# Nanobody variants against Rpo5

The target is DNA-directed RNA polymerase subunit Rpo5 from Nitrosopumilus maritimus.

Target sequence: MATKKNQILVPDHIYVPKHEIISKTEAEEVLKKYNCKPTELPLIFVNDPAILGLGVKPGDMIKITRKSPTAGEGLYYRYVVEV

Starting nanobody, numbered sequentially along the chain: EVQLVESGGRLVRTGGSLRLSCAASGFIFSFHSMGWFRQAPGKEREVVAAIFPFQGDLWHADSVKGRFTISRDNAKNTVYLQMNSLKPEDTAVYYCAATQFPQFTERYAKYWGQGTQVTVSS

Computed backbone of the complex, before any changes:
């Protein structure tokens, strides 16, 4: 098995980012806020290990809550796409 | 059409400083992970630094931590790499890259600049 462990690490030493499927209504509000199409958002493959336990489908939107000891809480979104 | 245009690479002496710029167009700039790779002669291309969407978490390779700082200016659609305390080992072609995916790796980088040469002399 080949693991690319050294390619990218985002420092996150005390926090496990929360990944949540958001409702279609909330997702529409996100798209309106940013005035964009879903496929223009940050993306994530449906088979990404970070979301496998959530039961996501292509077309869902994920809200990610990230807590940093220095930067506080960050919210961001990814649109789920099929590989 | 998507474009990434690097600039700022040149010859500098050991201990010197240099700032690279990468001007981006053709995509929603703030929704991409962006960053820098470098490739020294005879070496594999390696990730140097990355900046991520929204709150802009930063990542720097251990070999450059404390010396290089990545930043972005969303108003100018530009990513910067401030390089201080340069060493001959930093000599490489530096490439700007961008991806919509969470992985900032050579495999997942969708868009690439043409590269800018940085040469650090003793």

All structures here are computed, so every effect on binding is a prediction rather than a measurement.

Round 1. D57->Q + F101->E is a large predicted loss for binding against the starting design, our first reference. In the binder's CDR3, F101 rests on target L43, I44, F45 and V81; glutamate instead pairs with target R78 in a different pose. In CDR2, Q57 trades a salt bridge with target R66 for hydrogen bonds to the target backbone. Abandoning the hydrophobic patch looks costly, but either replacement could contribute.

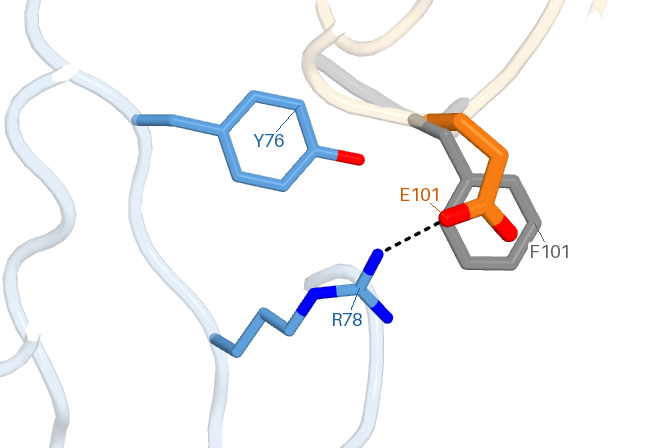
F101->E near target Y76 and R78, with the old binder overlaid on the new pose (old side chain gray, new orange, target blue). These views use one predicted model apiece and draw its polar contacts as dashes; the discussion ignores those that don't recur across predictions.

Round 2. Here's my read on F52->Y + P53->K: a large loss in predicted affinity. In CDR2, P53 touches target P42, while F52 has no consistent partner. The variant finds no reliable placement. Proline may help shape this loop, though the pair cannot establish that.

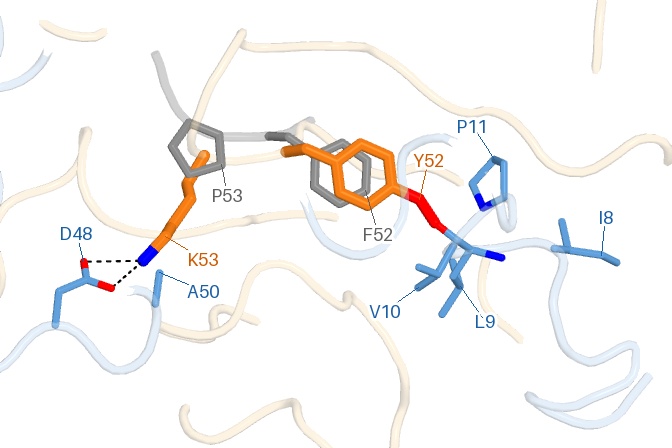
F52->Y + P53->K near target I8 to P11, D48 and A50, with the old binder overlaid on the new pose.

Round 3. F31->L + Q103->R probably impairs modelled binding, though the result is uncertain. In CDR1, leucine keeps target C36, L41 and P42 but loses its aromatic neighbour, target Y34. In CDR3, arginine turns a hydrogen bond with target D48 into a salt bridge. The lost ring contact may outweigh the new charge pair.

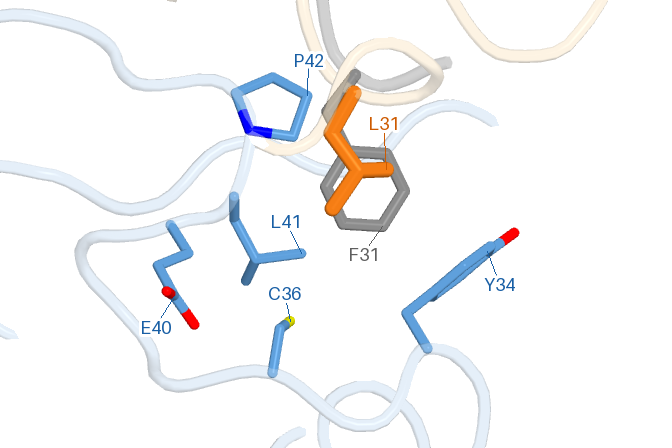
F31->L beside target Y34, C36, E40, L41 and P42.

Round 4. I28->T is predicted to be binding-neutral. This CDR1 position loses its contact with target E40, the pose shifts, and binder F31 takes over that contact, which may explain why isoleucine is dispensable.

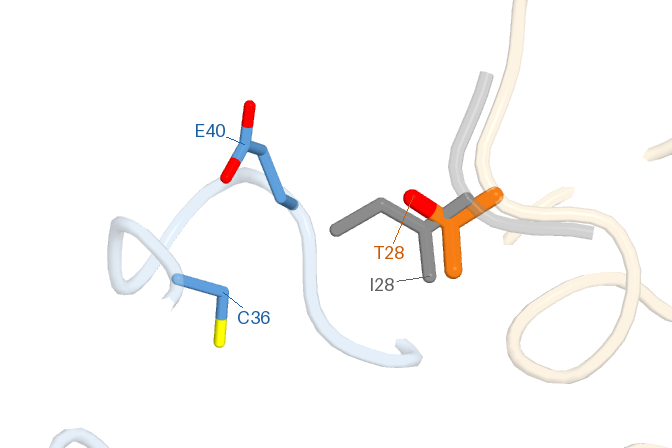
I28->T beside target C36 and E40.

Round 5. My read on F52->Y + P102->L is a steep drop in predicted affinity. CDR3's P102 lies against target R78 in the reference, but the variant has no dependable pose to inspect. The tyrosine shared with round 2 is suspect, although both rounds also remove a proline.

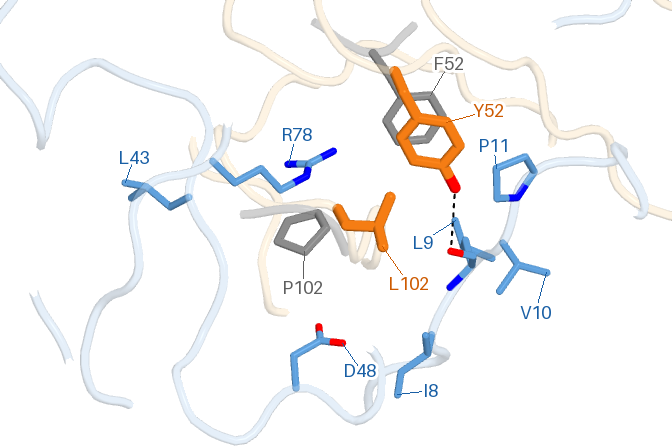
F52->Y + P102->L near target I8 to P11, L43, D48 and R78.

Round 6. D57->M + P102->Q makes no real difference to computed binding. Methionine gives up the salt bridge but lies along target P11, R66 and Y76. Glutamine leaves target R78 to touch L9 and hydrogen-bond with D48. The new interactions plausibly offset those lost.

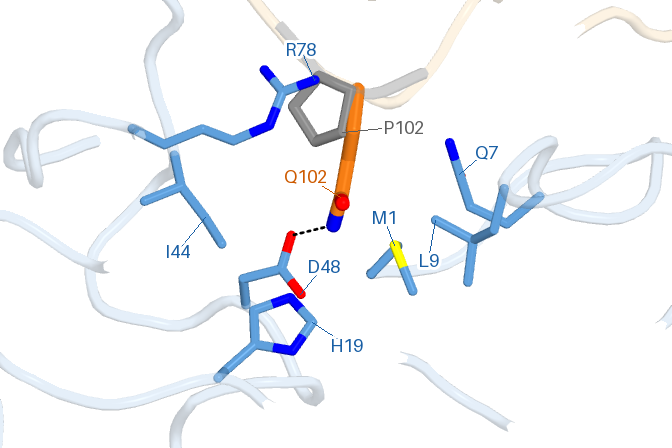
P102->Q with target residues including L9, I44, D48 and R78.

Round 7. S30->I is a predicted gain for binding and becomes the reference. Neither side chain at this CDR1 position consistently touches the target, and binder T105 loses contact with target Q7. The contacts do not explain the improvement.

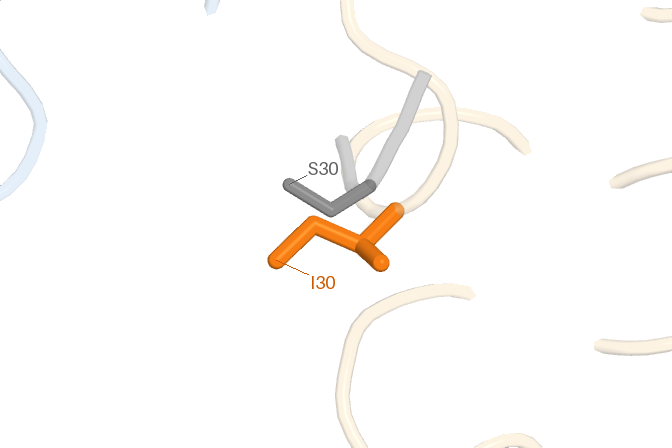
S30->I, with no target residue near enough to draw.

Round 8. Here's my read on L58->T + Q103->R: a loss in predicted affinity. CDR2 position 58 keeps its hydrogen bond with target D12, which uses only backbone atoms, while R103 forms a salt bridge with target D48. Nothing in these contacts clearly accounts for the decline.

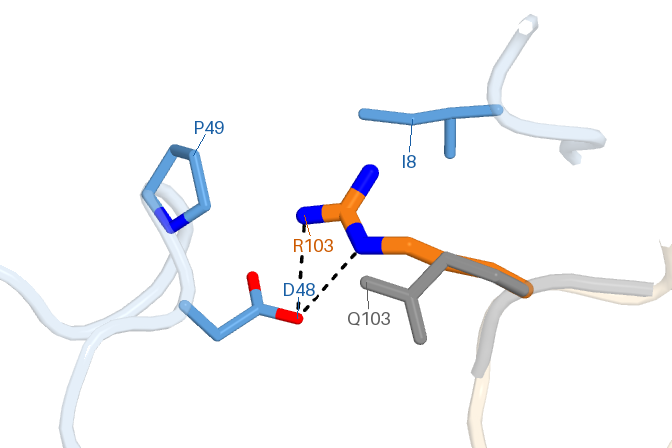
Q103->R beside target I8, D48 and P49.

Round 9. Q55->D + D57->L is expected to impair binding. CDR2 position 55 keeps its hydrogen bond to target Y76. Leucine at 57 still touches target R66 but loses the salt bridge, its own Y76 hydrogen bond and the P11 contact. Since methionine is tolerated in round 6, lost charge alone is an incomplete explanation, and binder D55 may contribute.

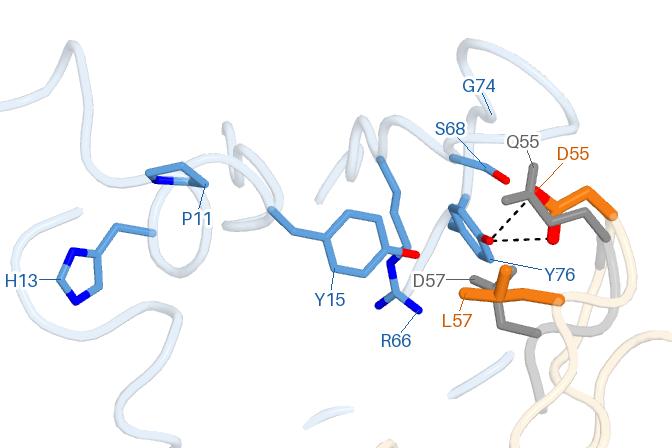
Q55->D + D57->L with target residues including P11, R66, G74 and Y76.

Round 10. Q103->R alone is binding-neutral in the prediction. Arginine pairs with target D48, touches M1 and hydrogen-bonds to the N6 backbone. Charged groups must shed water to pair, which may cancel the benefit. This result also points to L58->T as the likelier problem in round 8.

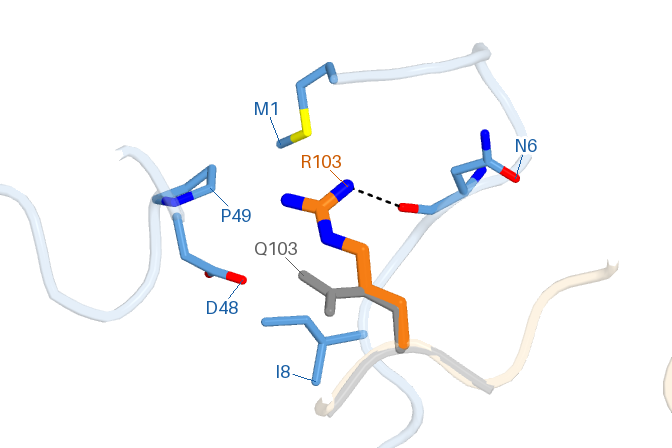
Q103->R beside target M1, N6, I8, D48 and P49.

Round 11. My read on W59->S is no real difference in predicted affinity. Serine at this CDR2 position still touches target L9 and adds a hydrogen bond to the V10 backbone, while binder D57 loses its salt bridge. The bulky ring appears unnecessary.

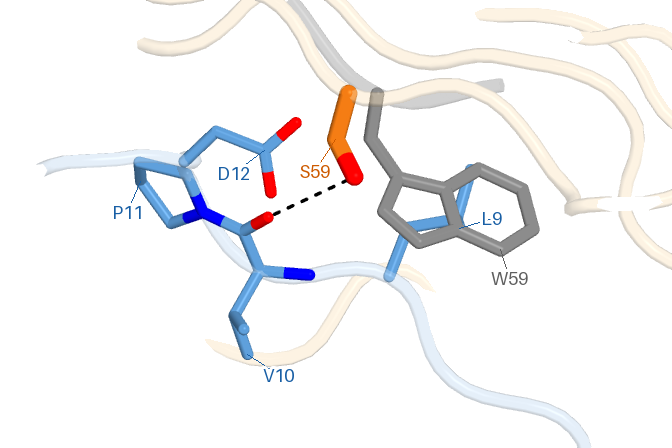
W59->S beside target L9, V10, P11 and D12.

Round 12. I28->K makes essentially no difference to modelled binding. Lysine touches target C36 instead of E40, forming no salt bridge with that nearby acid. Together with round 4, this suggests a permissive position.

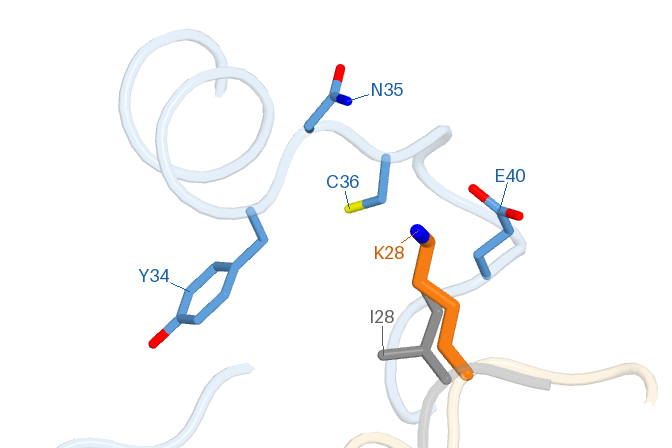
I28->K beside target Y34, N35, C36 and E40.

Round 13. Q100->K + F101->A is a large predicted loss for binding, leaving no trustworthy pose. In the reference, CDR3's Q100 hydrogen-bonds to the backbone of target T39, E40 and L41, while F101 covers the hydrophobic strand residues. Lysine cannot reproduce an amide's ability to both donate and accept hydrogen bonds, and alanine removes the ring. Either could undo the interface.

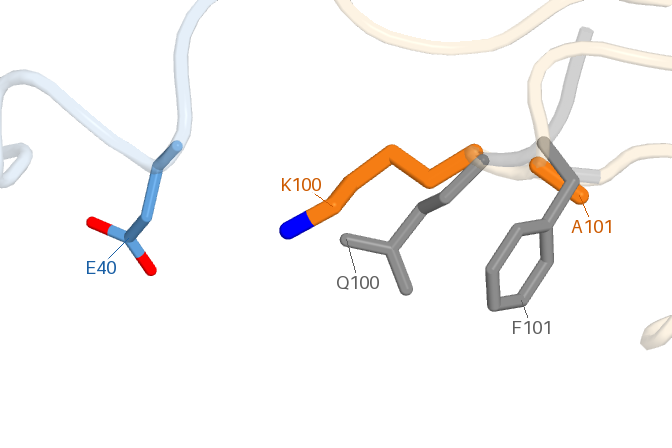
Q100->K + F101->A near target E40, with the old binder overlaid on the new pose.

Round 14. Here's my read on D57->E: no real change in computed affinity. The longer acid keeps the salt bridge with target R66 and the hydrogen bond with Y76, so the site apparently accommodates the extra carbon.

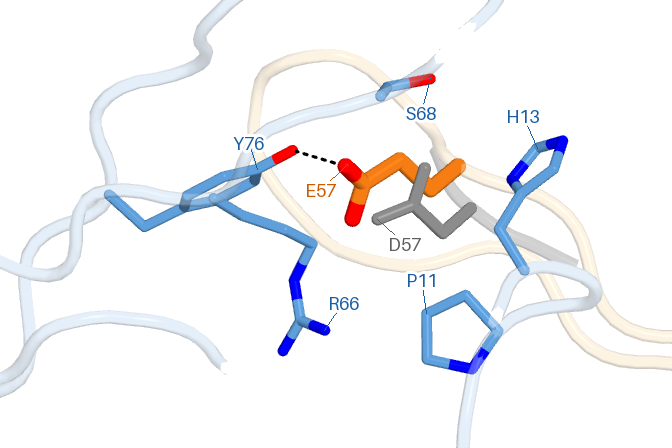
D57->E beside target P11, H13, R66, S68 and Y76.

Round 15. F31->L + Q103->R, now on the reference carrying I30, is predicted to impair binding. Leucine keeps target Y34 this time but loses E40; binder D57, Q100 and F101 also each give up an interaction. Because Q103->R alone is neutral, leucine is the likely cause. It covers less of this patch than phenylalanine in both attempts.

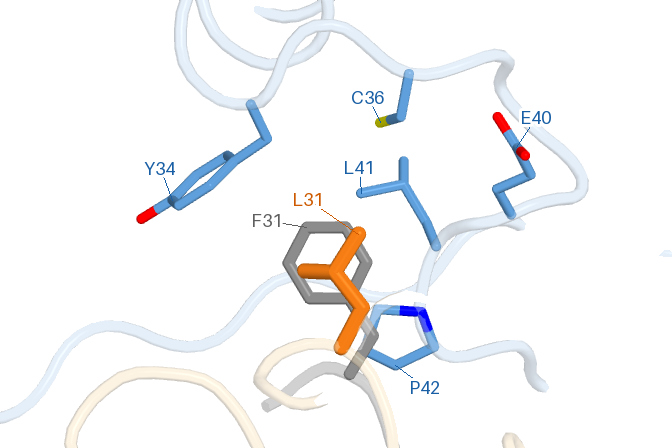
F31->L among target Y34, C36, E40, L41 and P42.

Round 16. F54->L + P102->Y is a predicted loss for binding. In CDR2, leucine retains target Y34, Y76 and Y77 but loses P42. Tyrosine adds a hydrogen bond to target D48, while the backbone of binder Q100 loses its bond to target R78. Reduced packing or a disturbed CDR3 could be responsible.

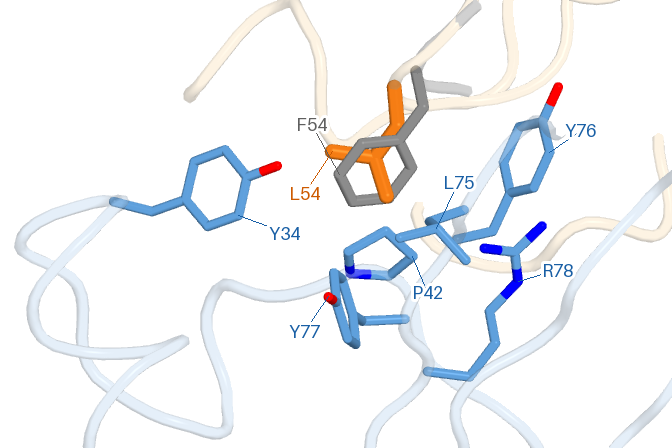
F54->L beside target Y34, P42 and L75 to R78.

Round 17. My read on F52->D + Q103->R is a gain in predicted affinity, and both enter the reference. Binder F52, which by now touches target L9 and P11, gives way to an aspartate with no consistent partner, while R103 pairs with target D48. The pose shifts: binder Q55 reaches target R66, and binder F31, P53 and F54 lose some packing. Round 10 suggests that aspartate drives the gain, alone or with arginine, but the contacts do not show how.

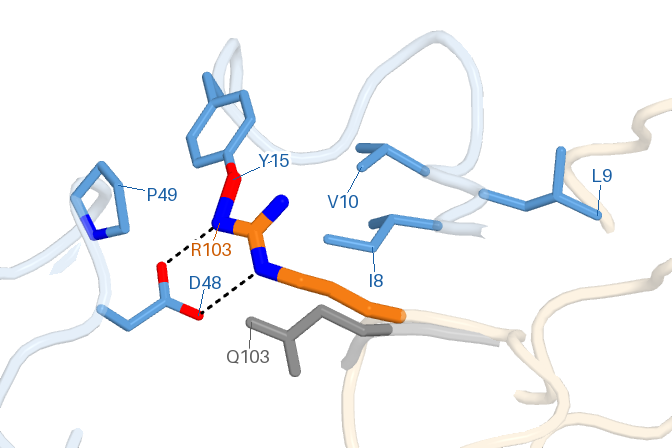
Q103->R with target residues including I8, Y15, D48 and P49.

Round 18. S33->T + Y108->L slightly improves predicted binding, and both are kept. Threonine in CDR1 only grazes target R78, while leucine in CDR3 preserves tyrosine's contact with target F45. Neither can be credited separately.

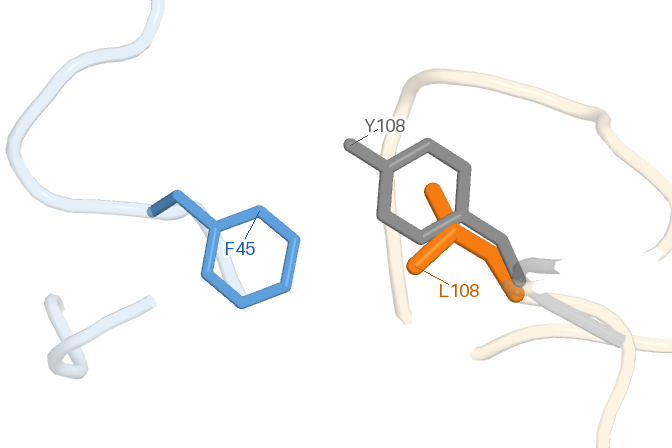
Y108->L beside target F45.

The best design carries S30->I + S33->T + F52->D + Q103->R + Y108->L. Its interface is confidently modelled, and its predicted binding is far better than that of the starting nanobody.

Final sequence: EVQLVESGGRLVRTGGSLRLSCAASGFIFIFHTMGWFRQAPGKEREVVAAIDPFQGDLWHADSVKGRFTISRDNAKNTVYLQMNSLKPEDTAVYYCAATQFPRFTERLAKYWGQGTQVTVSS

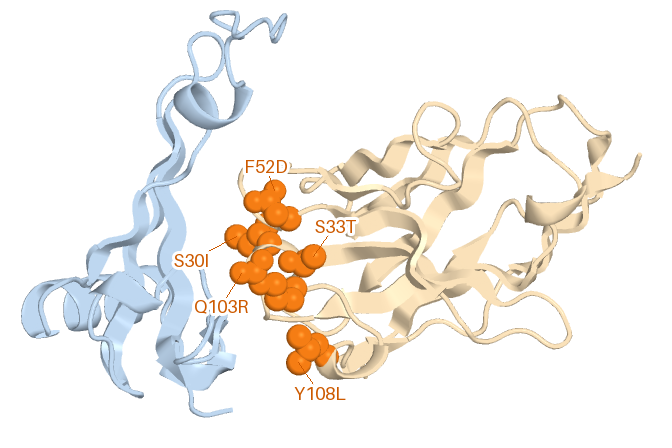
The final complex, with the target pale blue, the binder pale orange and side chains that differ from the start as orange spheres.

For this target, the predictions favor a CDR3 built around glutamine at 100, bonding to the target backbone from T39 to L43, and phenylalanine at 101, covering target L43, I44, F45 and V81. They also favor aromatic rings at binder 31, against target Y34, L41 and P42, and, less certainly, at 54, against target G74 to Y76.

Around that core, an acid at binder 57 complements target R66 and arginine at 103 complements target D48, though neither salt bridge appears essential. The predictions prefer isoleucine at binder 30 and aspartate at 52 alongside R103, with a slight edge for T33 and L108 together. Binder positions 28 and 59 tolerate the changes tried.

They argue against replacing the binder's Q100 and F101 pair, or introducing L31 or T58. Also avoid D55 with L57, L54 with Y102, and Y52 combined with loss of P53 or P102, remembering that these cautions come from paired replacements.